# Design review: a nanobody against the Pam3 plug gp18 domain

The binder covers a largely hydrophobic surface formed by the target's N-terminus and nearby strands and loops, bordered by acidic residues and a C-terminal helix. The target is a cyanophage baseplate Pam3 plug gp18 domain-containing protein from Enterobacteriaceae. All structures and binding effects here are model predictions, so experiments may show something different.

Target sequence: MIVIPLNSEPNQSLTITLDSVEHSLTIKEAGGSMVMTIVRDGKTIISNTRLLSGTLIVPYTYLEAGNFIFLTDDEEMPYYTKFDRQVLLYVSAAELEQYR

Starting nanobody: QVQLVESGGGVVQPGRSLRLSCAASGFSISSNAVGWYRQAPGKQRELVASIVSDGDNTYYADSVKGRFTISRDNSKNTMYLQMNSLKPEDTAVYYCAKLEIYRGGGVTFVWGQGTQVTVSS

Predicted structure:
Amino acid sequence: MIVIPLNSEPNQSLTITLDSVEHSLTIKEAGGSMVMTIVRDGKTIISNTRLLSGTLIVPYTYLEAGNFIFLTDDEEMPYYTKFDRQVLLYVSAAELEQYR
Amino acid sequence: QVQLVESGGGVVQPGRSLRLSCAASGFSISSNAVGWYRQAPGKQRELVASIVSDGDNTYYADSVKGRFTISRDNSKNTMYLQMNSLKPEDTAVYYCAKLEIYRGGGVTFVWGQGTQVTVSS
Repeated sequence: MIVIPLNSEPNQSLTITLDSVEHSLTIKEAGGSMVMTIVRDGKTIISNTRLLSGTLIVPYTYLEAGNFIFLTDDEEMPYYTKFDRQVLLYVSAAELEQYR
Repeated sequence: QVQLVESGGGVVQPGRSLRLSCAASGFSISSNAVGWYRQAPGKQRELVASIVSDGDNTYYADSVKGRFTISRDNSKNTMYLQMNSLKPEDTAVYYCAKLEIYRGGGVTFVWGQGTQVTVSS
């Protein structure tokens, strides 16, 4: 797994290479929650999707590519004012295979 | 079956050190995401440190950065937390945890029983 560094800002974007594929991640504050857009290899995978803890972020891509997980304190929702202690992880496709 | 057992907790004075151990069984610690959480009385359980695979990708909460070091010994299937310069605010039950991903995409942890760390004069 790889820790993806986040700033404690209500809106941010970053480009990162994961599993040799370029990703564009956009994380925005919307109505008291955080939403995320993921573009993988120029293709939008999710758009303005509400972030939750305790689940894979990409709901229908799991065998061909890696996925993302927020780690938070118990029952805590992802929120930008807390990104100094909340952790965004990338889990590779190979690592996801270990959980089947 | 998957099991995690913490040890090494105790009562120490401020500025001292402790080393916590987490013995794993039923899975390989080298091929899993593992970490330490802590829970102080009346507070929610918080992430302290995590380590993933032999890539040594580590994370530390800001409150413990520079004082705590997570490590593992794959030959013993054991994870460690070296806690230096302990402060009274580090007083908590410390839990080791293994990330678990369900087939439906649910994510949870398998927890150990916890070990008490008390820092007081």

Numbering is sequential along each chain and follows no antibody scheme. At the start, binder Ala33, Val52 and Leu99 surround target Met1, while CDR3 pairs its backbone with target Gly54 and Leu56.

## 1. V52D/N57R/G106R

Relative to the starting design, V52D/N57R/G106R is predicted to favor complex formation. In CDR2, Arg57 keeps the packing on target Ile2 and hydrogen-bonds to the backbone of Thr17 instead of Met1, a reach that suits its longer side chain. Binder Asp52 gives up valine's packing on target Met1, and CDR3 position 106 remains peripheral.

The pose shifts: binder Asn32 gains a hydrogen bond to target Gln98, and binder Ser50 settles against target Met1, while some framework contacts lapse. No single change can take the credit, and all three carry forward.

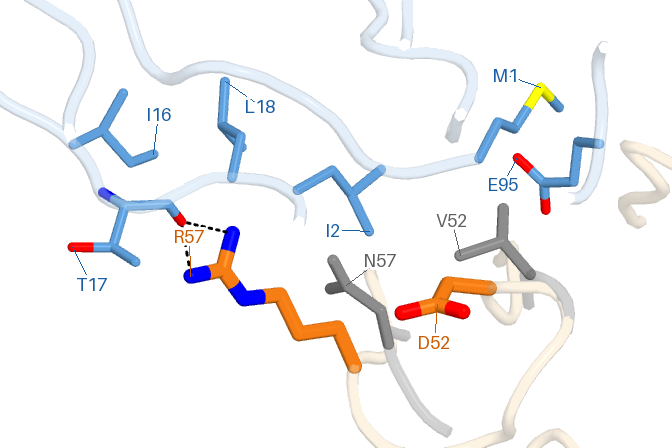
N57R and V52D near target Met1, Ile2 and Thr17, with the old binder overlaid on the new pose, old side chains gray, new ones orange and target residues blue. Each close-up shows one of several predicted models, with close polar atoms joined by dashes; only those that persist from model to model count as bonds in the text.

## 2. Y59L

Taken on its own, Y59L is predicted to disfavor binding strongly. Tyr59 in CDR2 rests against target Val3, and the mutant has no reliable docking arrangement. Leucine is also hydrophobic, so the ring's shape or reach probably matters. Tyr59 stays.

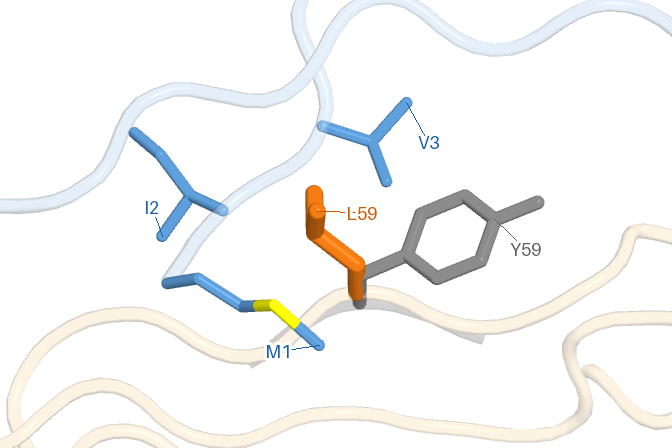
Y59L overlaid on the earlier pose, beside target Met1, Ile2 and Val3.

## 3. G35V

Our model suggests that G35V hinders recognition of the target. This CDR1 position only grazes target Met1 with either residue. However, binder Ser50 loses its packing on Met1, and binder Ser53 loses its backbone hydrogen bond to target Glu95. The added bulk may displace CDR2, and Gly35 stays.

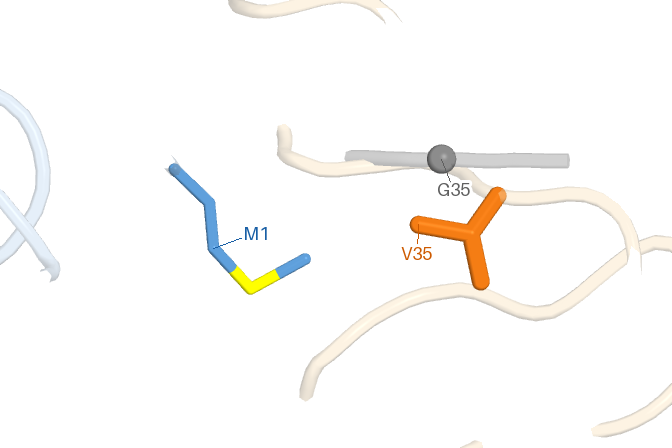
G35V beside target Met1.

## 4. S31D/N32V/R57K

According to the prediction, S31D/N32V/R57K makes the binder much worse at holding the target. No dependable complex emerges, so the explanations are tentative. In CDR1, Asp31 brings negative charge near target Glu95, and Val32 cannot reproduce asparagine's hydrogen bond to target Gln98. Binder Lys57 keeps the charge but may miss arginine's bond to target Thr17. None is kept.

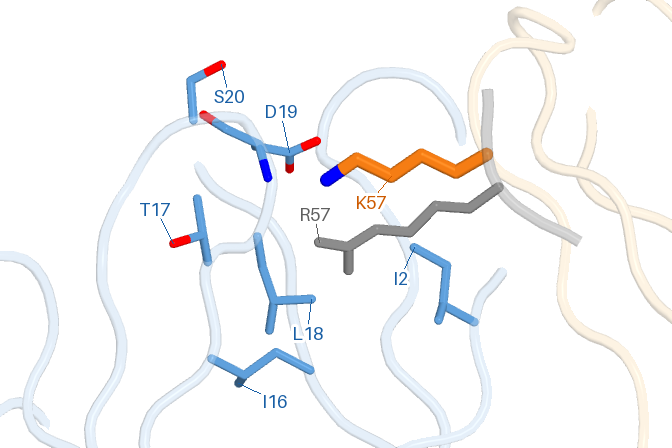
R57K near target Ile2, Thr17 and Asp19.

## 5. S31T/D52V/F109A

Against the best design so far, S31T/D52V/F109A likely loses heavily on predicted binding. Its placement is uncertain. Binder Ser31 and Asp52 make only light contact beforehand, whereas Phe109 in CDR3 lies against target Leu71. Removing that ring is a plausible cause, though it is not isolated. The mutant is dropped.

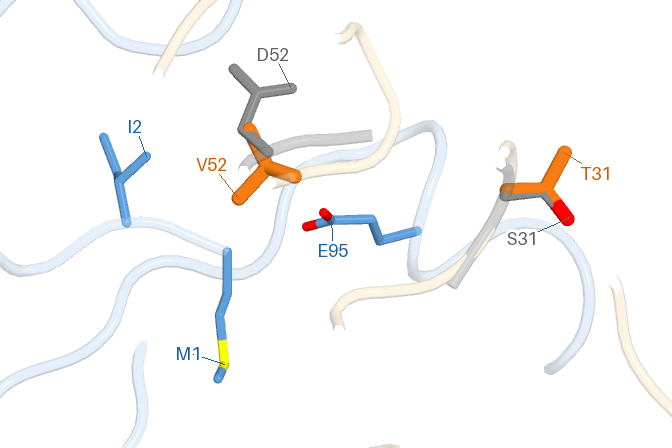
D52V and S31T overlaid on the earlier pose, near target Met1, Ile2 and Glu95.

## 6. V34T/S53A/R57Y

Relative to the best design so far, V34T/S53A/R57Y is expected to strongly disfavor complex formation. In CDR2, Ala53 lacks the hydroxyl that bonds to target Ser92, and Tyr57 replaces the arginine that reaches target Thr17. Val34 in CDR1 only skims target Met1. Lost CDR2 hydrogen bonds may be responsible, but the modelled complex is too uncertain to tell. All three changes are discarded.

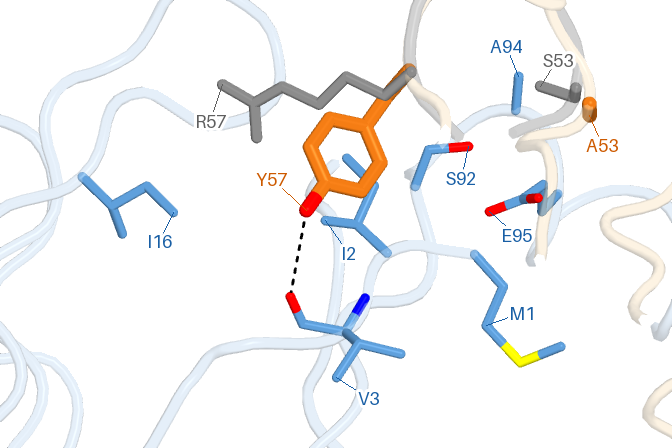
R57Y and S53A with target Ile2, Ser92 and Glu95.

## 7. D52W/R57L/G105L

Taken as a set, D52W/R57L/G105L appears in the model to disfavor binding sharply. The mutant finds no convincing pose and is set aside. Binder Trp52 may crowd the target's N-terminus, and Leu57 has no side-chain donor for target Thr17. In CDR3, replacing flexible Gly105 could strain the backbone pairing with target Leu56.

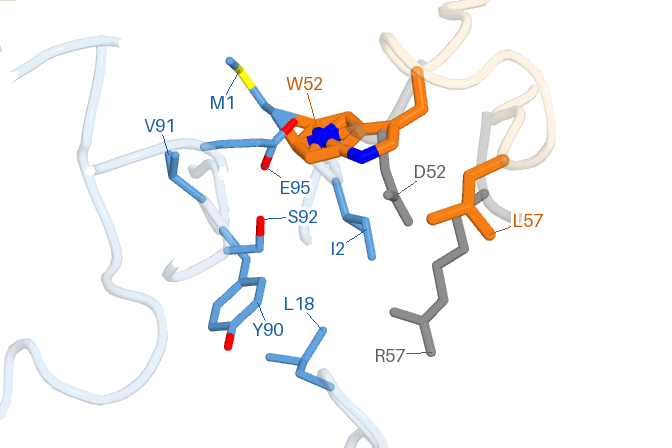
D52W and R57L among target Met1, Ile2, Leu18 and Ser92.

## 8. I51V/L99W

Our model suggests that I51V/L99W severely hinders recognition of the target. Ile51 in CDR2 is marginal to the interface, but Leu99 in CDR3 packs against target Met1 and bonds through its backbone to target Tyr99. Tryptophan may be too large for that space, although there is no trustworthy pose to check. Neither change is kept.

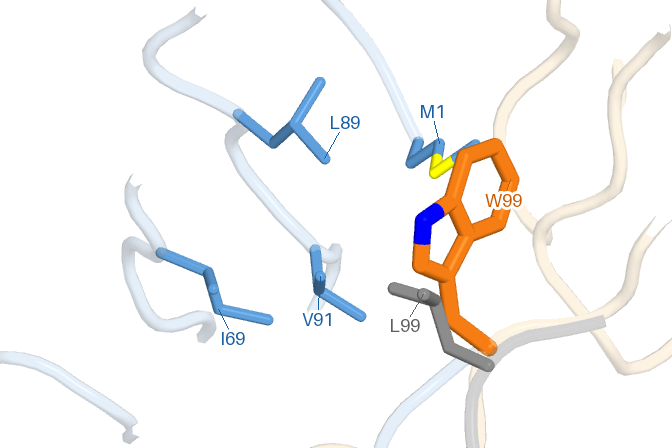
L99W overlaid on the earlier pose, near target Met1, Ile69, Leu89 and Val91.

## 9. S53Y/V107W

According to the prediction, S53Y/V107W makes the binder worse at holding the target. Trp107 in CDR3 keeps the backbone bond to target Gly54 and trades packing on Thr55 for Leu96 and Tyr99. Binder Tyr53 lies against target Ala94 and Glu95 but loses serine's hydrogen bonds, and binder Asn32 releases target Gln98. The new hydrophobic contact apparently does not repay these losses, so the pair is dropped.

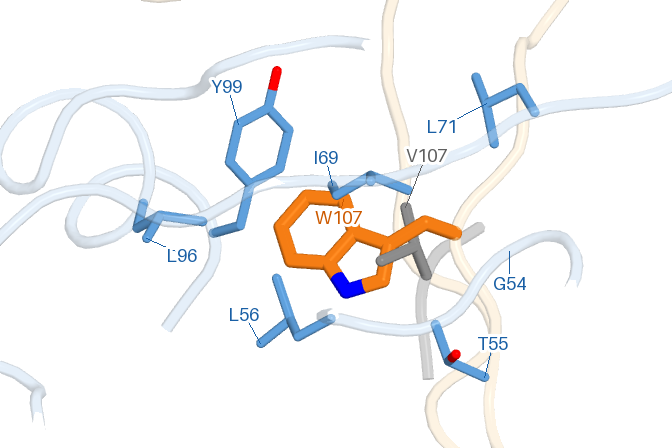
V107W among target Gly54, Leu56, Ile69, Leu96 and Tyr99.

## 10. G55S/T108K

Against the best design so far, G55S/T108K likely wins on predicted binding. Ser55 in CDR2 only brushes target Ile2, and CDR3 position 108 has no lasting contact before or after, so direct contacts do not explain the gain.

The loops may instead settle differently. Binder Asp52 now hydrogen-bonds to the backbone of target Met1, binder Ser53 adds a bond to target Glu95, and binder Ile101 reaches target Leu96. Both changes carry forward.

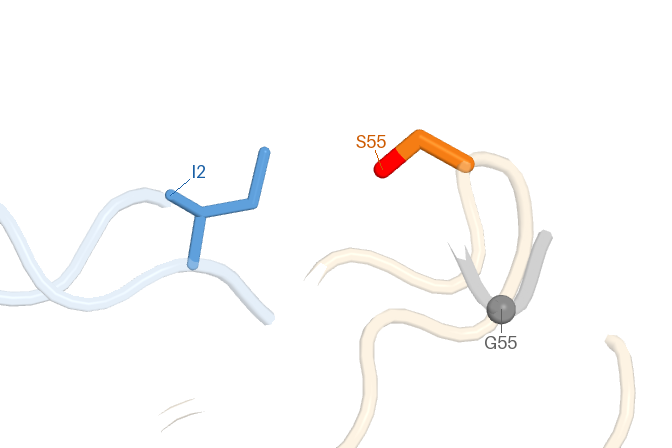
G55S beside target Ile2, with the old binder overlaid on the new pose.

## 11. N32Y/A33N/V107W

Relative to the best design so far, N32Y/A33N/V107W is predicted to weigh heavily against complex formation. In CDR1, it replaces the asparagine bonded to target Gln98 and puts a larger, polar residue where Ala33 meets target Met1. It also enlarges binder Val107, which already fits against target Leu56 and Ile69. Crowding is plausible, but the docking is unresolved. Nothing is retained.

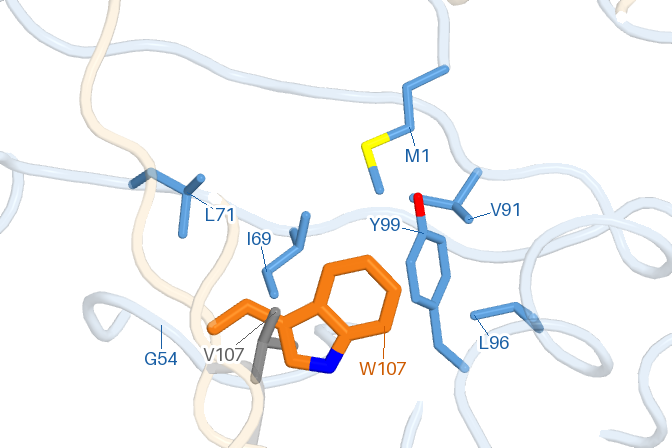
V107W with target Met1, Gly54, Ile69 and Tyr99.

## 12. D54G

Taken on its own, D54G appears to favor binding in the model. Asp54 in CDR2 sits close to target Asp19, and glycine removes that pairing of negative charges while only grazing target Ser92. Binder Asp52 gains a hydrogen bond to Ser92, and the backbone of binder Ser31 gains one to target Gln98. Relief of repulsion is the likely reason, perhaps helped by a more flexible turn. The change carries forward.

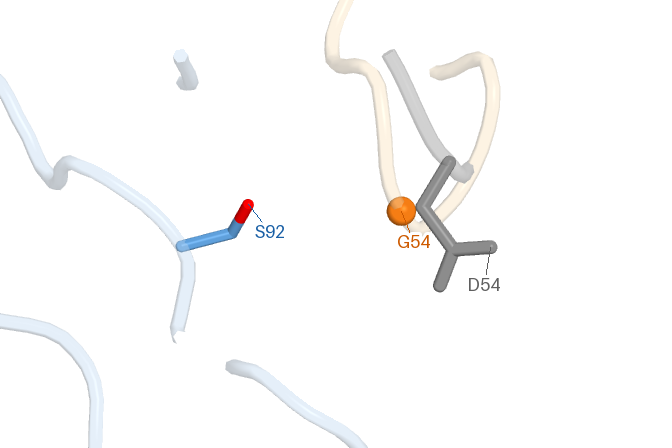
D54G beside target Ser92.

## 13. G54N/I101R

Our model suggests that G54N/I101R greatly hinders recognition of the target. Ile101 in CDR3 nestles among target Leu56, Leu96 and Tyr99, where burying arginine's charge would probably be costly. Binder Asn54 may also restrict the CDR2 turn. The mutant cannot be placed reliably and is dropped.

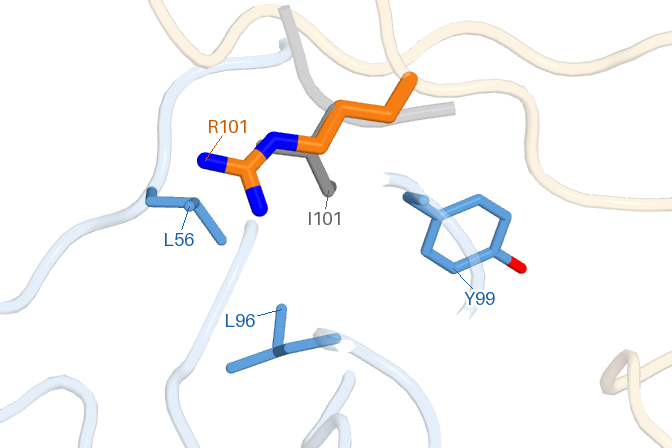
I101R with target Leu56, Leu96 and Tyr99.

## 14. A33V/S50V/I101V

According to the prediction, A33V/S50V/I101V leaves the binder far worse at holding the target. Binder Ala33 and Ser50 both lie against target Met1, so valines could overfill that space. Shortening binder Ile101 could loosen its fit against target Leu56, Leu96 and Tyr99. No clear pose distinguishes these effects, and none of the changes is kept.

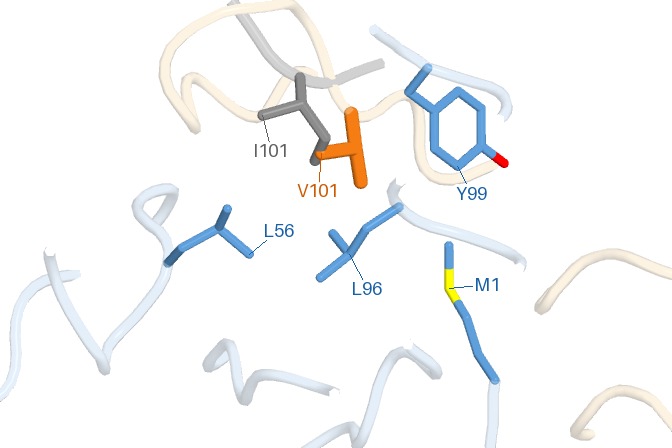
I101V with target Met1, Leu56, Leu96 and Tyr99.

## 15. G35R

Against the best design so far, G35R likely loses by a wide margin on computed binding. It puts a long, charged CDR1 side chain near target Met1, and no credible complex results. Together with G35V, this suggests that there is little room for a side chain here. Gly35 stays.

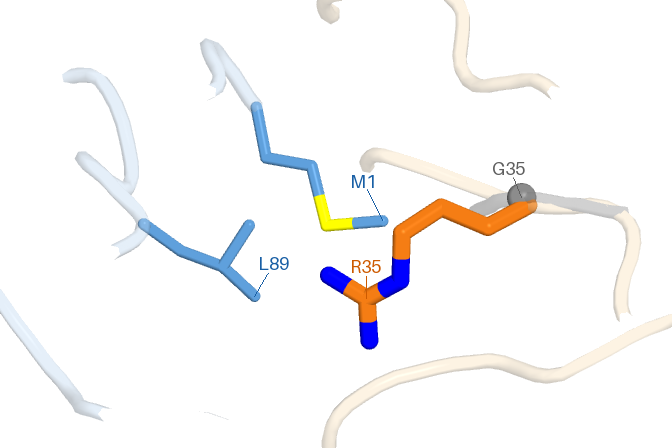
G35R overlaid on the earlier pose, near target Met1 and Leu89.

## 16. S31T/D52V/F109A

Relative to the best design so far, S31T/D52V/F109A is again predicted to strongly disfavor complex formation. Binder Asp52 now bonds to target Met1 and Ser92, which valine's side chain cannot do. The mutant also removes the ring covering target Leu71 and alters binder Ser31, whose backbone bonds to target Gln98. Any of these could contribute. The docking is again uncertain, and the set is discarded.

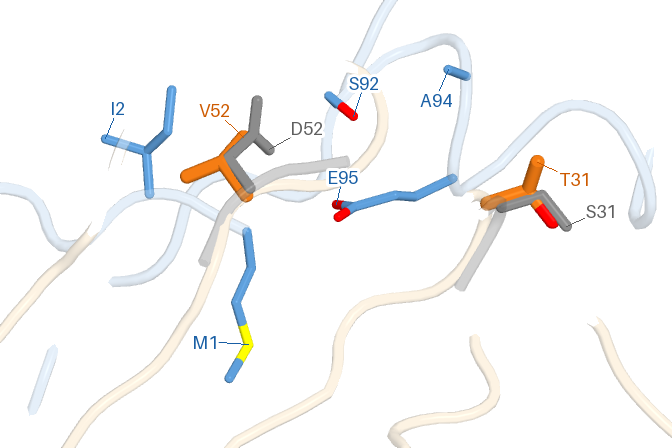
D52V and S31T overlaid on the earlier pose, near target Met1, Ser92 and Glu95.

## 17. S28T/V34T/R103E

Taken together, S28T/V34T/R103E appears roughly binding-neutral in the model. Positions 28 in CDR1 and 103 in CDR3 make no persistent contact, which may explain why even a charge reversal is tolerated. Binder Thr34 skims target Met1 much as the similarly shaped valine does, hinting that the CDR2 changes account for the result of mutant 6. The changes are not adopted.

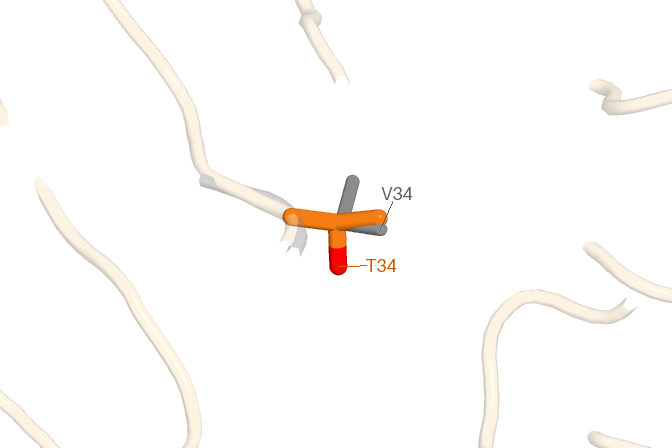
V34T, with no target residue close enough to be drawn.

## What the target wants from a binder

The best design overall is mutant 12, which carries V52D/D54G/G55S/N57R/G106R/T108K. Its modelled interface is confident, and its predicted binding is far better than that of the start.

Final nanobody: QVQLVESGGGVVQPGRSLRLSCAASGFSISSNAVGWYRQAPGKQRELVASIDSGSDRTYYADSVKGRFTISRDNSKNTMYLQMNSLKPEDTAVYYCAKLEIYRGGRVKFVWGQGTQVTVSS

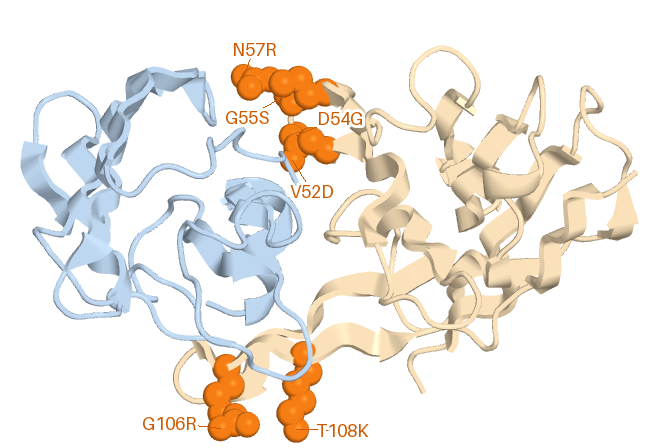
The final complex, with the target pale blue, the binder pale orange and side chains that differ from the start as orange spheres.

The predictions favor small binder residues around target Met1: Ala33, Gly35 and Ser50. They also favor hydrophobic side chains that fit the neighboring surface, with Tyr59 on target Val3, Ile101 on target Leu56 and the helix, Val107 on target Ile69, and Phe109 on target Leu71. Binder Gly105 and Val107 supply the backbone pairing.

Around this core, the favored design uses hydrogen-bonding side chains: Asn32 to target Gln98, Asp52 to target Met1 and Ser92, Ser53 to target Glu95, Arg57 to target Thr17, and Lys98 and Glu100 to target Tyr99.

Single changes argue against bulk at binder position 35, leucine at 59, and an acid at 54 beside target Asp19. Combined changes suggest, less firmly, avoiding tryptophan at 52, 99 or 107, charge at 101, and loss of the ring at 109.